A phenylalanine in the N-terminal loop of the nitrogen fixation protein NifZ stands out in a site rich in aspartates and glutamates. NifZ is the target here, and the design is a 67-residue minibinder. All the structures and binding outcomes that follow are computed, and none is measured.

Target: MVSRPFDHRHGLPEAEGFKLGQRVTMLDVCVGDDHEDNEHTILPGADGIIECIEMLAPPQGLTFTVWIPVNEMEGRGIVNVFDQGDGPITNFIKSKESP

Starting binder: MKLVVEEEIEIETKKGKPLTVLVSVYEEDGERSPRIRVKRPNGRYSLPPLEHFTDEFLEKVKELLSR

The two are predicted to dock like this:
């Protein structure tokens, strides 16, 4: 049996000032495919939700999995994954602040 | 935990979309688990839609788990 991606046995509740389930603002362009295999390019400033934080072995190390909704009414979105090889996570996300 | 296998694979989804995927196999306490990511042209990774994996690709992942 093939294990599914995002096995949460190694998941963390928080890292680098971000928490699992936290809403964030995406700081860079995000590209991915939705559940119907349609590609989307999402511009910086979009909302994201941290779905997984995981400490993996080097070289991947600390890894963030972020859901970026395209159309919440349709349940449509993409997922992007950032590991330590991508650079500091703060290059890619910031906490979404309420004024 | 340690990385025991890593392989970049060109696949097609069930709908025929070509993807470059990176399969990483980790081992901890005698148990192995894969992580699968799609490499995008911009150098970033995304997660493939789970329902789009072909049986052919899933068999390849099983092979990697057994190395």
């Amino acid at each position: 049996m093939v294990s599914r991606p995002f096995d949460h046995r190694h998941g963390l509740p928080e890292a680098e000032g971000f928490k699992l389930g936290q809403r964030v603002t995406m700081l860079d362009v995000c590209v991915g495919d939705d559940h119907e295999d349609n590609e989307h390019t999402i511009l910086p400033g979009a909302d994201g939700i941290i779905e997984c934080i995981e400490m993996l072995a080097p070289p991947q190390g600390l890894t963030f999995t972020v859901w970026i909704p395209v159309n919440e009414m349709e349940g449509r979105g993409i997922v992007n994954v950032f590991d330590q090889g991508d650079g500091p996570i703060t290059n890619f996300i910031k906490s979404k602040e309420s004024p | 935990m340690k990385l025991v296998v890593e392989e970049e694979i060109e696949i097609e989804t069930k709908k025929g979309k070509p993807l470059t995927v990176l399969v990483s196999v980790y081992e901890e306490d005698g148990e192995r688990s894969p992580r699968i990511r799609v490499k995008r042209p911009n150098g970033r990774y995304s997660l493939p839609p789970l329902e789009h994996f072909t049986d052919e690709f899933l068999e390849k992942v099983k092979e990697l788990l057994s190395r």

Binder R40, in strand 3, rests against target G32 and forms salt bridges with target D33 and E39. If R40Q is made, would you predict a stronger or weaker binder?

Result: Stronger in the model, and this variant becomes the current lead. Glutamine hydrogen-bonds to target D33 and lies against V31 and G32, suggesting that a close polar fit matters more here than charge.

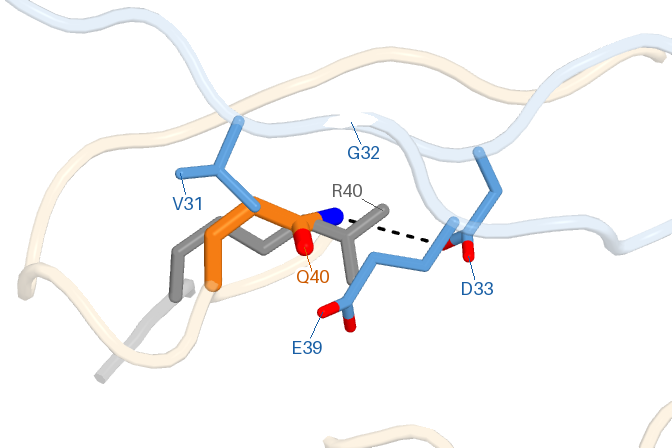
R40Q, with the old side chain gray, the new one orange, and target V31, G32, D33 and E39 blue. These views use one predicted model apiece and draw its polar contacts as dashes; the text counts only contacts that most of the models share.

Binder M1 touches target H10, L56 and A57, and binder R44 meets target D28 and F92. Binder Y45 and L47 form backbone hydrogen bonds with target V81 and V79, respectively. What is the expected affinity change for M1F, R44N, Y45F and L47Y together?

Result: A large predicted decrease. The model cannot place this variant reliably. Losing the salt bridge to target D28 may contribute, but no single edit can be blamed.

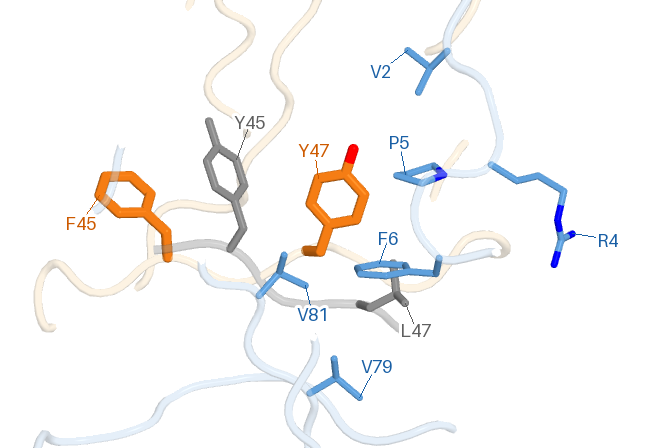
L47Y and Y45F, with target R4, P5, F6, V79 and V81.

Binder Y45 pairs with the backbone of target V81, binder S46 grazes the target around G32 and N80, and binder P49 leans on target H35. Would Y45V, S46A and P49L leave predicted binding any different from the current lead's?

Result: Yes, it is modelled as much weaker. No dependable bound structure emerges, so contacts cannot explain the loss.

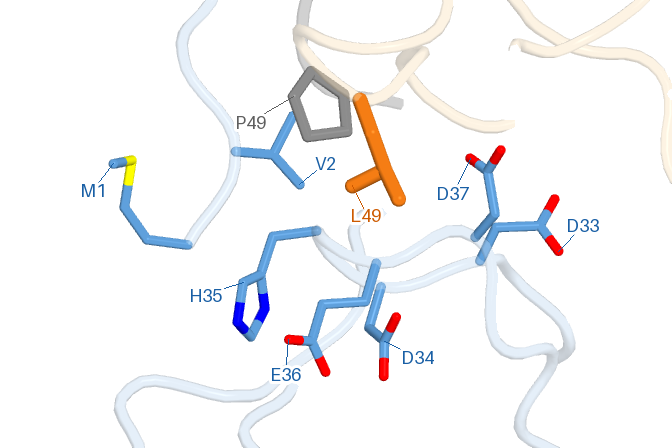
P49L, overlaid on the earlier design's pose, with target D34, H35 and E36.

Binder T13 hydrogen-bonds to target D37, and binder H52 contacts target H35 through D37. Binder L47 sits against target V79 and V81, while binder K62, in the helix, has no lasting contact. May I ask whether T13N, L47E, H52S and K62R reduce the predicted hold?

Result: No, the modelled hold becomes firmer, and all four edits carry forward. Binder E47 keeps the backbone bond to target V79 and adds a salt bridge to target R4. Binder N13 and S52 still meet target D37, and binder R62 brushes target F6. The new charge pair is a plausible cause, though it is not tested alone.

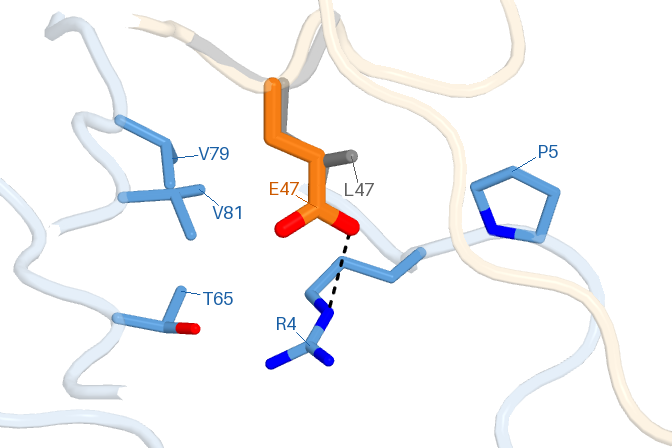
L47E, with target R4, V79 and V81.

Binder N42, in a loop, hydrogen-bonds to the backbone of target V29, and binder S46 only skims the target. How do N42D and S46T change predicted binding?

Result: They sharply erode it in the model. Threonine gains contacts with target G32 and V79, but aspartate loses its predecessor's bond to target V29, probably because it lacks asparagine's hydrogen-bond donor.

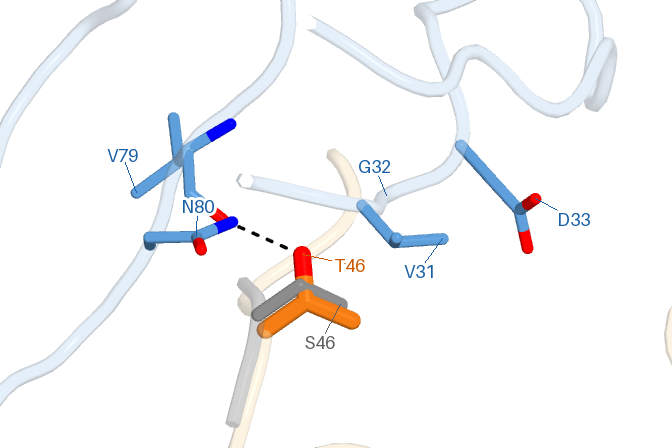
S46T, with target G32, V79 and N80.

Binder R37, in strand 3, lies along target Q60 and V81 and forms a salt bridge with target D83. If R37E is made, would you predict a stronger or weaker binder?

Result: Weaker, as computed. Glutamate hydrogen-bonds to target Q60 but gives up V81 and D83. This lone edit suggests that the spot favors a long, positive side chain.

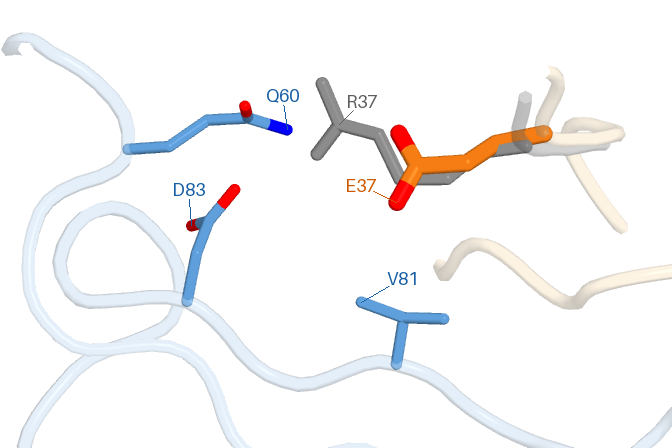
R37E, with target Q60, V81 and D83.

Binder S33, in strand 3, grazes target H8, and binder L50, in a loop, rests on target P5. Binder S66, in the helix, makes no persistent contact. What is the expected affinity change for S33T, L50P and S66E?

Result: A predicted increase, making this the current lead. Threonine merely brushes target F6, and the other new residues find no regular partner, so contacts do not explain the gain. Proline may help by stiffening its loop.

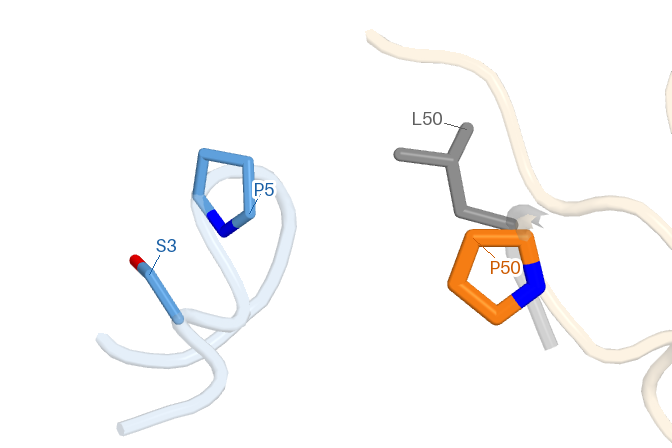
L50P, with target S3 and P5.

Next along that loop, binder E51 leans on target H35. Would E51P leave predicted binding any different from the current lead's?

Result: Yes, it is computed to be far weaker. Proline scarcely reaches target H35. Besides that lost contact, consecutive prolines may force the loop into an unsuitable shape.

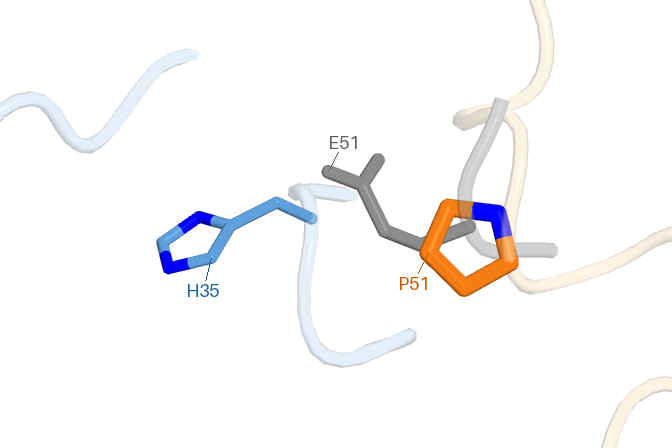
E51P, with target H35.

Binder K15, in a loop, touches target D37 and hydrogen-bonds to target N38 and the E36 backbone. Binder Y45 pairs with target V81, and binder E51 meets target H35. Might K15D, Y45K and E51Q reduce the predicted hold?

Result: Yes, the modelled hold is greatly reduced. Binder K45 gains salt bridges to target D83 and D86, and binder Q51 bonds to the backbone of target H35. However, binder D15 sits close to target D37, and their repulsion may outweigh those gains.

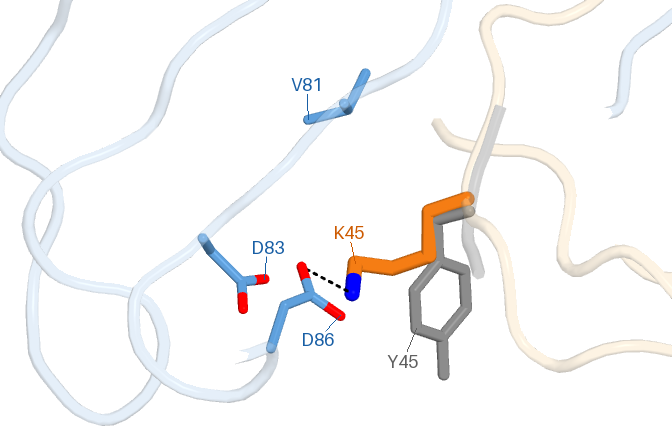
Y45K, with target V81, D83 and D86.

Binder K15 engages target E36 through N38, while binder L19, in strand 2, just reaches target D33. Briefly, how do K15R and L19Y change predicted binding?

Result: They severely erode it in the model. Arginine forms a salt bridge with target D37 and tyrosine hydrogen-bonds to target D33, although binder N42 loses its bond to target V29. These contacts hardly explain the drop, but the bulkier residues may shift the fit.

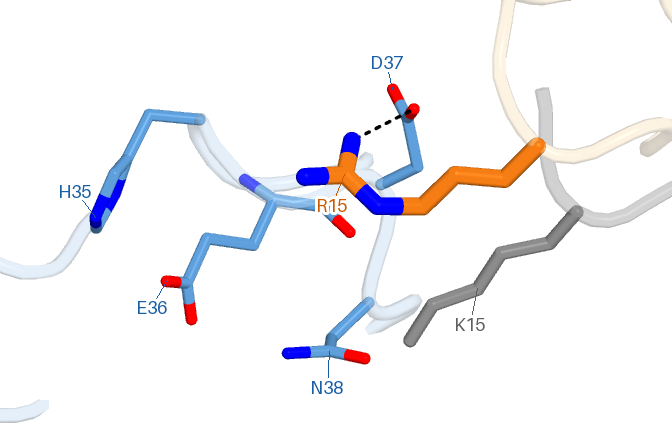
K15R, with target E36, D37 and N38.

Binder K14, in a loop, lightly touches target D37, and binder E47 lies against target V79, bonded backbone to backbone. If K14R and E47Y are made, would you predict a stronger or weaker binder?

Result: Much weaker, by prediction. Arginine gains a salt bridge to target D37 and tyrosine reaches target P5, while binder K15 loses its bond to target E36. Removing a negative charge near target R4 may be the greater cost.

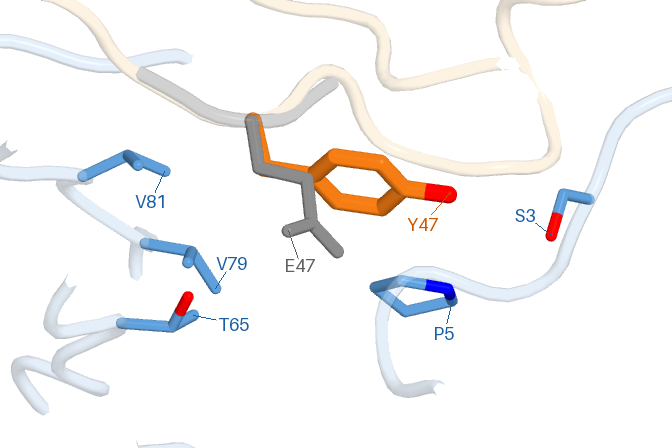
E47Y, with target P5, V79 and V81.

Binder K2, in strand 1, skims target A57, and binder Y45, in strand 4, pairs with target V81. What is the expected affinity change for K2N with Y45E?

Result: A large predicted decrease, with no trustworthy bound arrangement. Target D83 and D86, which lysine reaches from this position, could repel a glutamate, though that remains an inference.

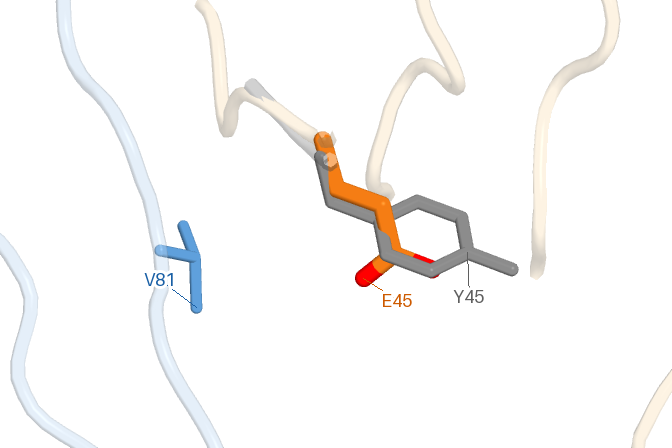
Y45E, overlaid on the earlier design's pose, with target V81.

Binder E6 and I11, both in strand 1, have no consistent target contact in the current lead. Would E6Q and I11K make any difference to predicted binding?

Result: Yes, it is modelled as stronger, and this variant becomes the current lead. Glutamine hydrogen-bonds to target Q60, while lysine finds no partner. The amide may help, but glutamate makes such a bond in the starting design too, so a more positive charge overall could also matter against this acidic site.

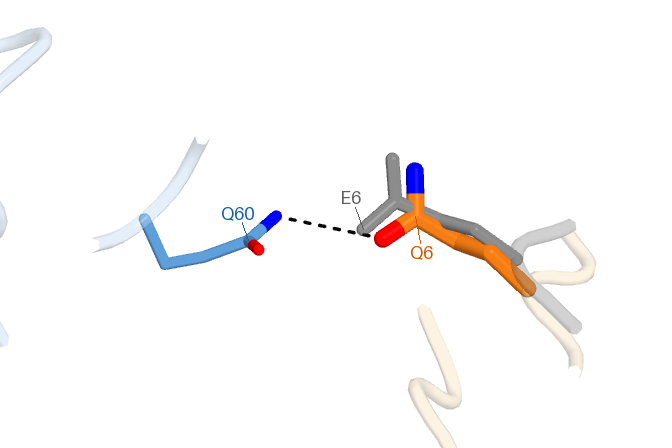
E6Q, with target Q60.

Binder E31 grazes target H8, and binder S46 still makes only light contact. Binder E47 now forms salt bridges with target R4 and R9. May I ask whether E31R, S46T and E47D reduce the predicted hold?

Result: Yes, the computed hold falls steeply, and the binder's placement becomes uncertain. Aspartate may be too short for the target arginines, or the added arginine may repel them.

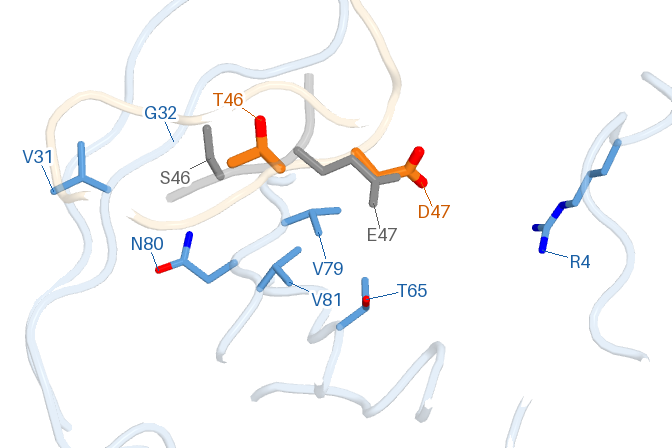
E47D and S46T, with target R4, G32, V79 and N80.

Binder E31 and T33 lie by target H8, binder R37 engages target V81 and D83, and binder F53 rests on target P5. In short, how do E31A, T33K, R37S and F53I change predicted binding?

Result: They erode it heavily in the model. None of the new residues keeps a stable contact. Losing the salt bridge to target D83 echoes R37E, though losing the aromatic ring on target P5 may matter too.

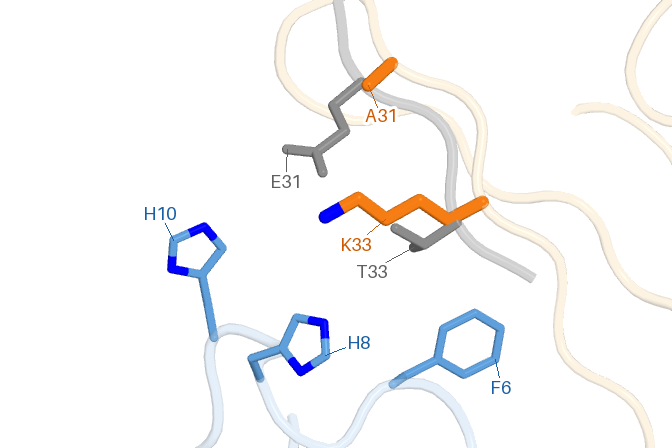
T33K and E31A, with target F6, H8 and H10.

Binder P41, in a loop, brushes target V31 and E39. Binder R44, in strand 4, lies against target F92 and forms salt bridges with target D28 and D86. If P41M and R44W are made, would you predict a stronger or weaker binder?

Result: Far weaker in the model, which settles on no reliable complex. Tryptophan cannot replace the salt bridges, and removing proline may loosen the loop, so either edit could be responsible.

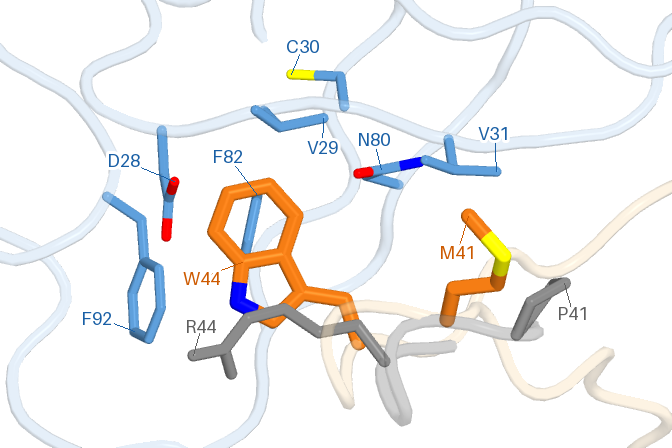
R44W and P41M, with target D28, V31, F82 and F92.

The best design overall is the E6Q and I11K variant, which also inherits T13N, S33T, R40Q, L47E, L50P, H52S, K62R and S66E. It is predicted to bind far better than the start.

Final binder: MKLVVQEEIEKENKKGKPLTVLVSVYEEDGERTPRIRVKQPNGRYSEPPPESFTDEFLEKVRELLER

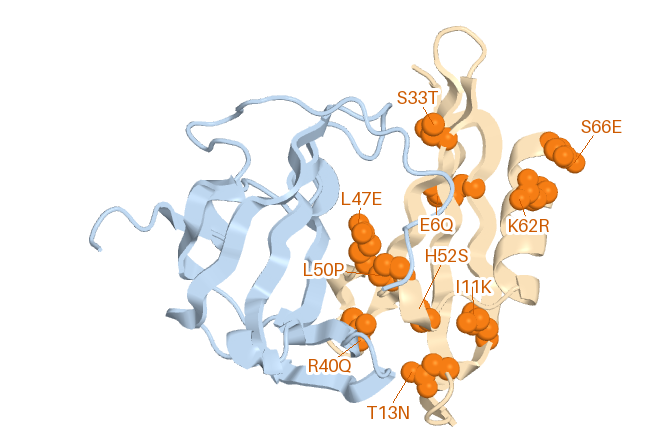
The final complex, with the target pale blue, the binder pale orange, and side chains that differ from the start as orange spheres.

The predictions favor a binder whose backbone pairs with target V81 and V79 through positions 45 and 47, with charges matched locally around that pairing. Binder R37 faces target D83, binder R44 faces target D28 and D86, and binder E47 faces target R4 and R9. Binder K15 and K17 suit the acidic target stretch from D33 to E39.

Neutral amides are favored at binder positions 6, 40 and 42, where they hydrogen-bond to target Q60, D33 and V29. Nonpolar contacts complete the modelled interface: binder M1 and Y26 cover target L56 and A57, while binder F53, L58, V61 and L65 gather around target P5 and F6.

The predictions argue against glutamate at binder position 37 and proline at 51, each tested alone. With less certainty, because the edits come in groups, they also disfavor acids at binder positions 15 and 42, threonine at 46, tyrosine or aspartate at 47, and replacing R44 or Y45.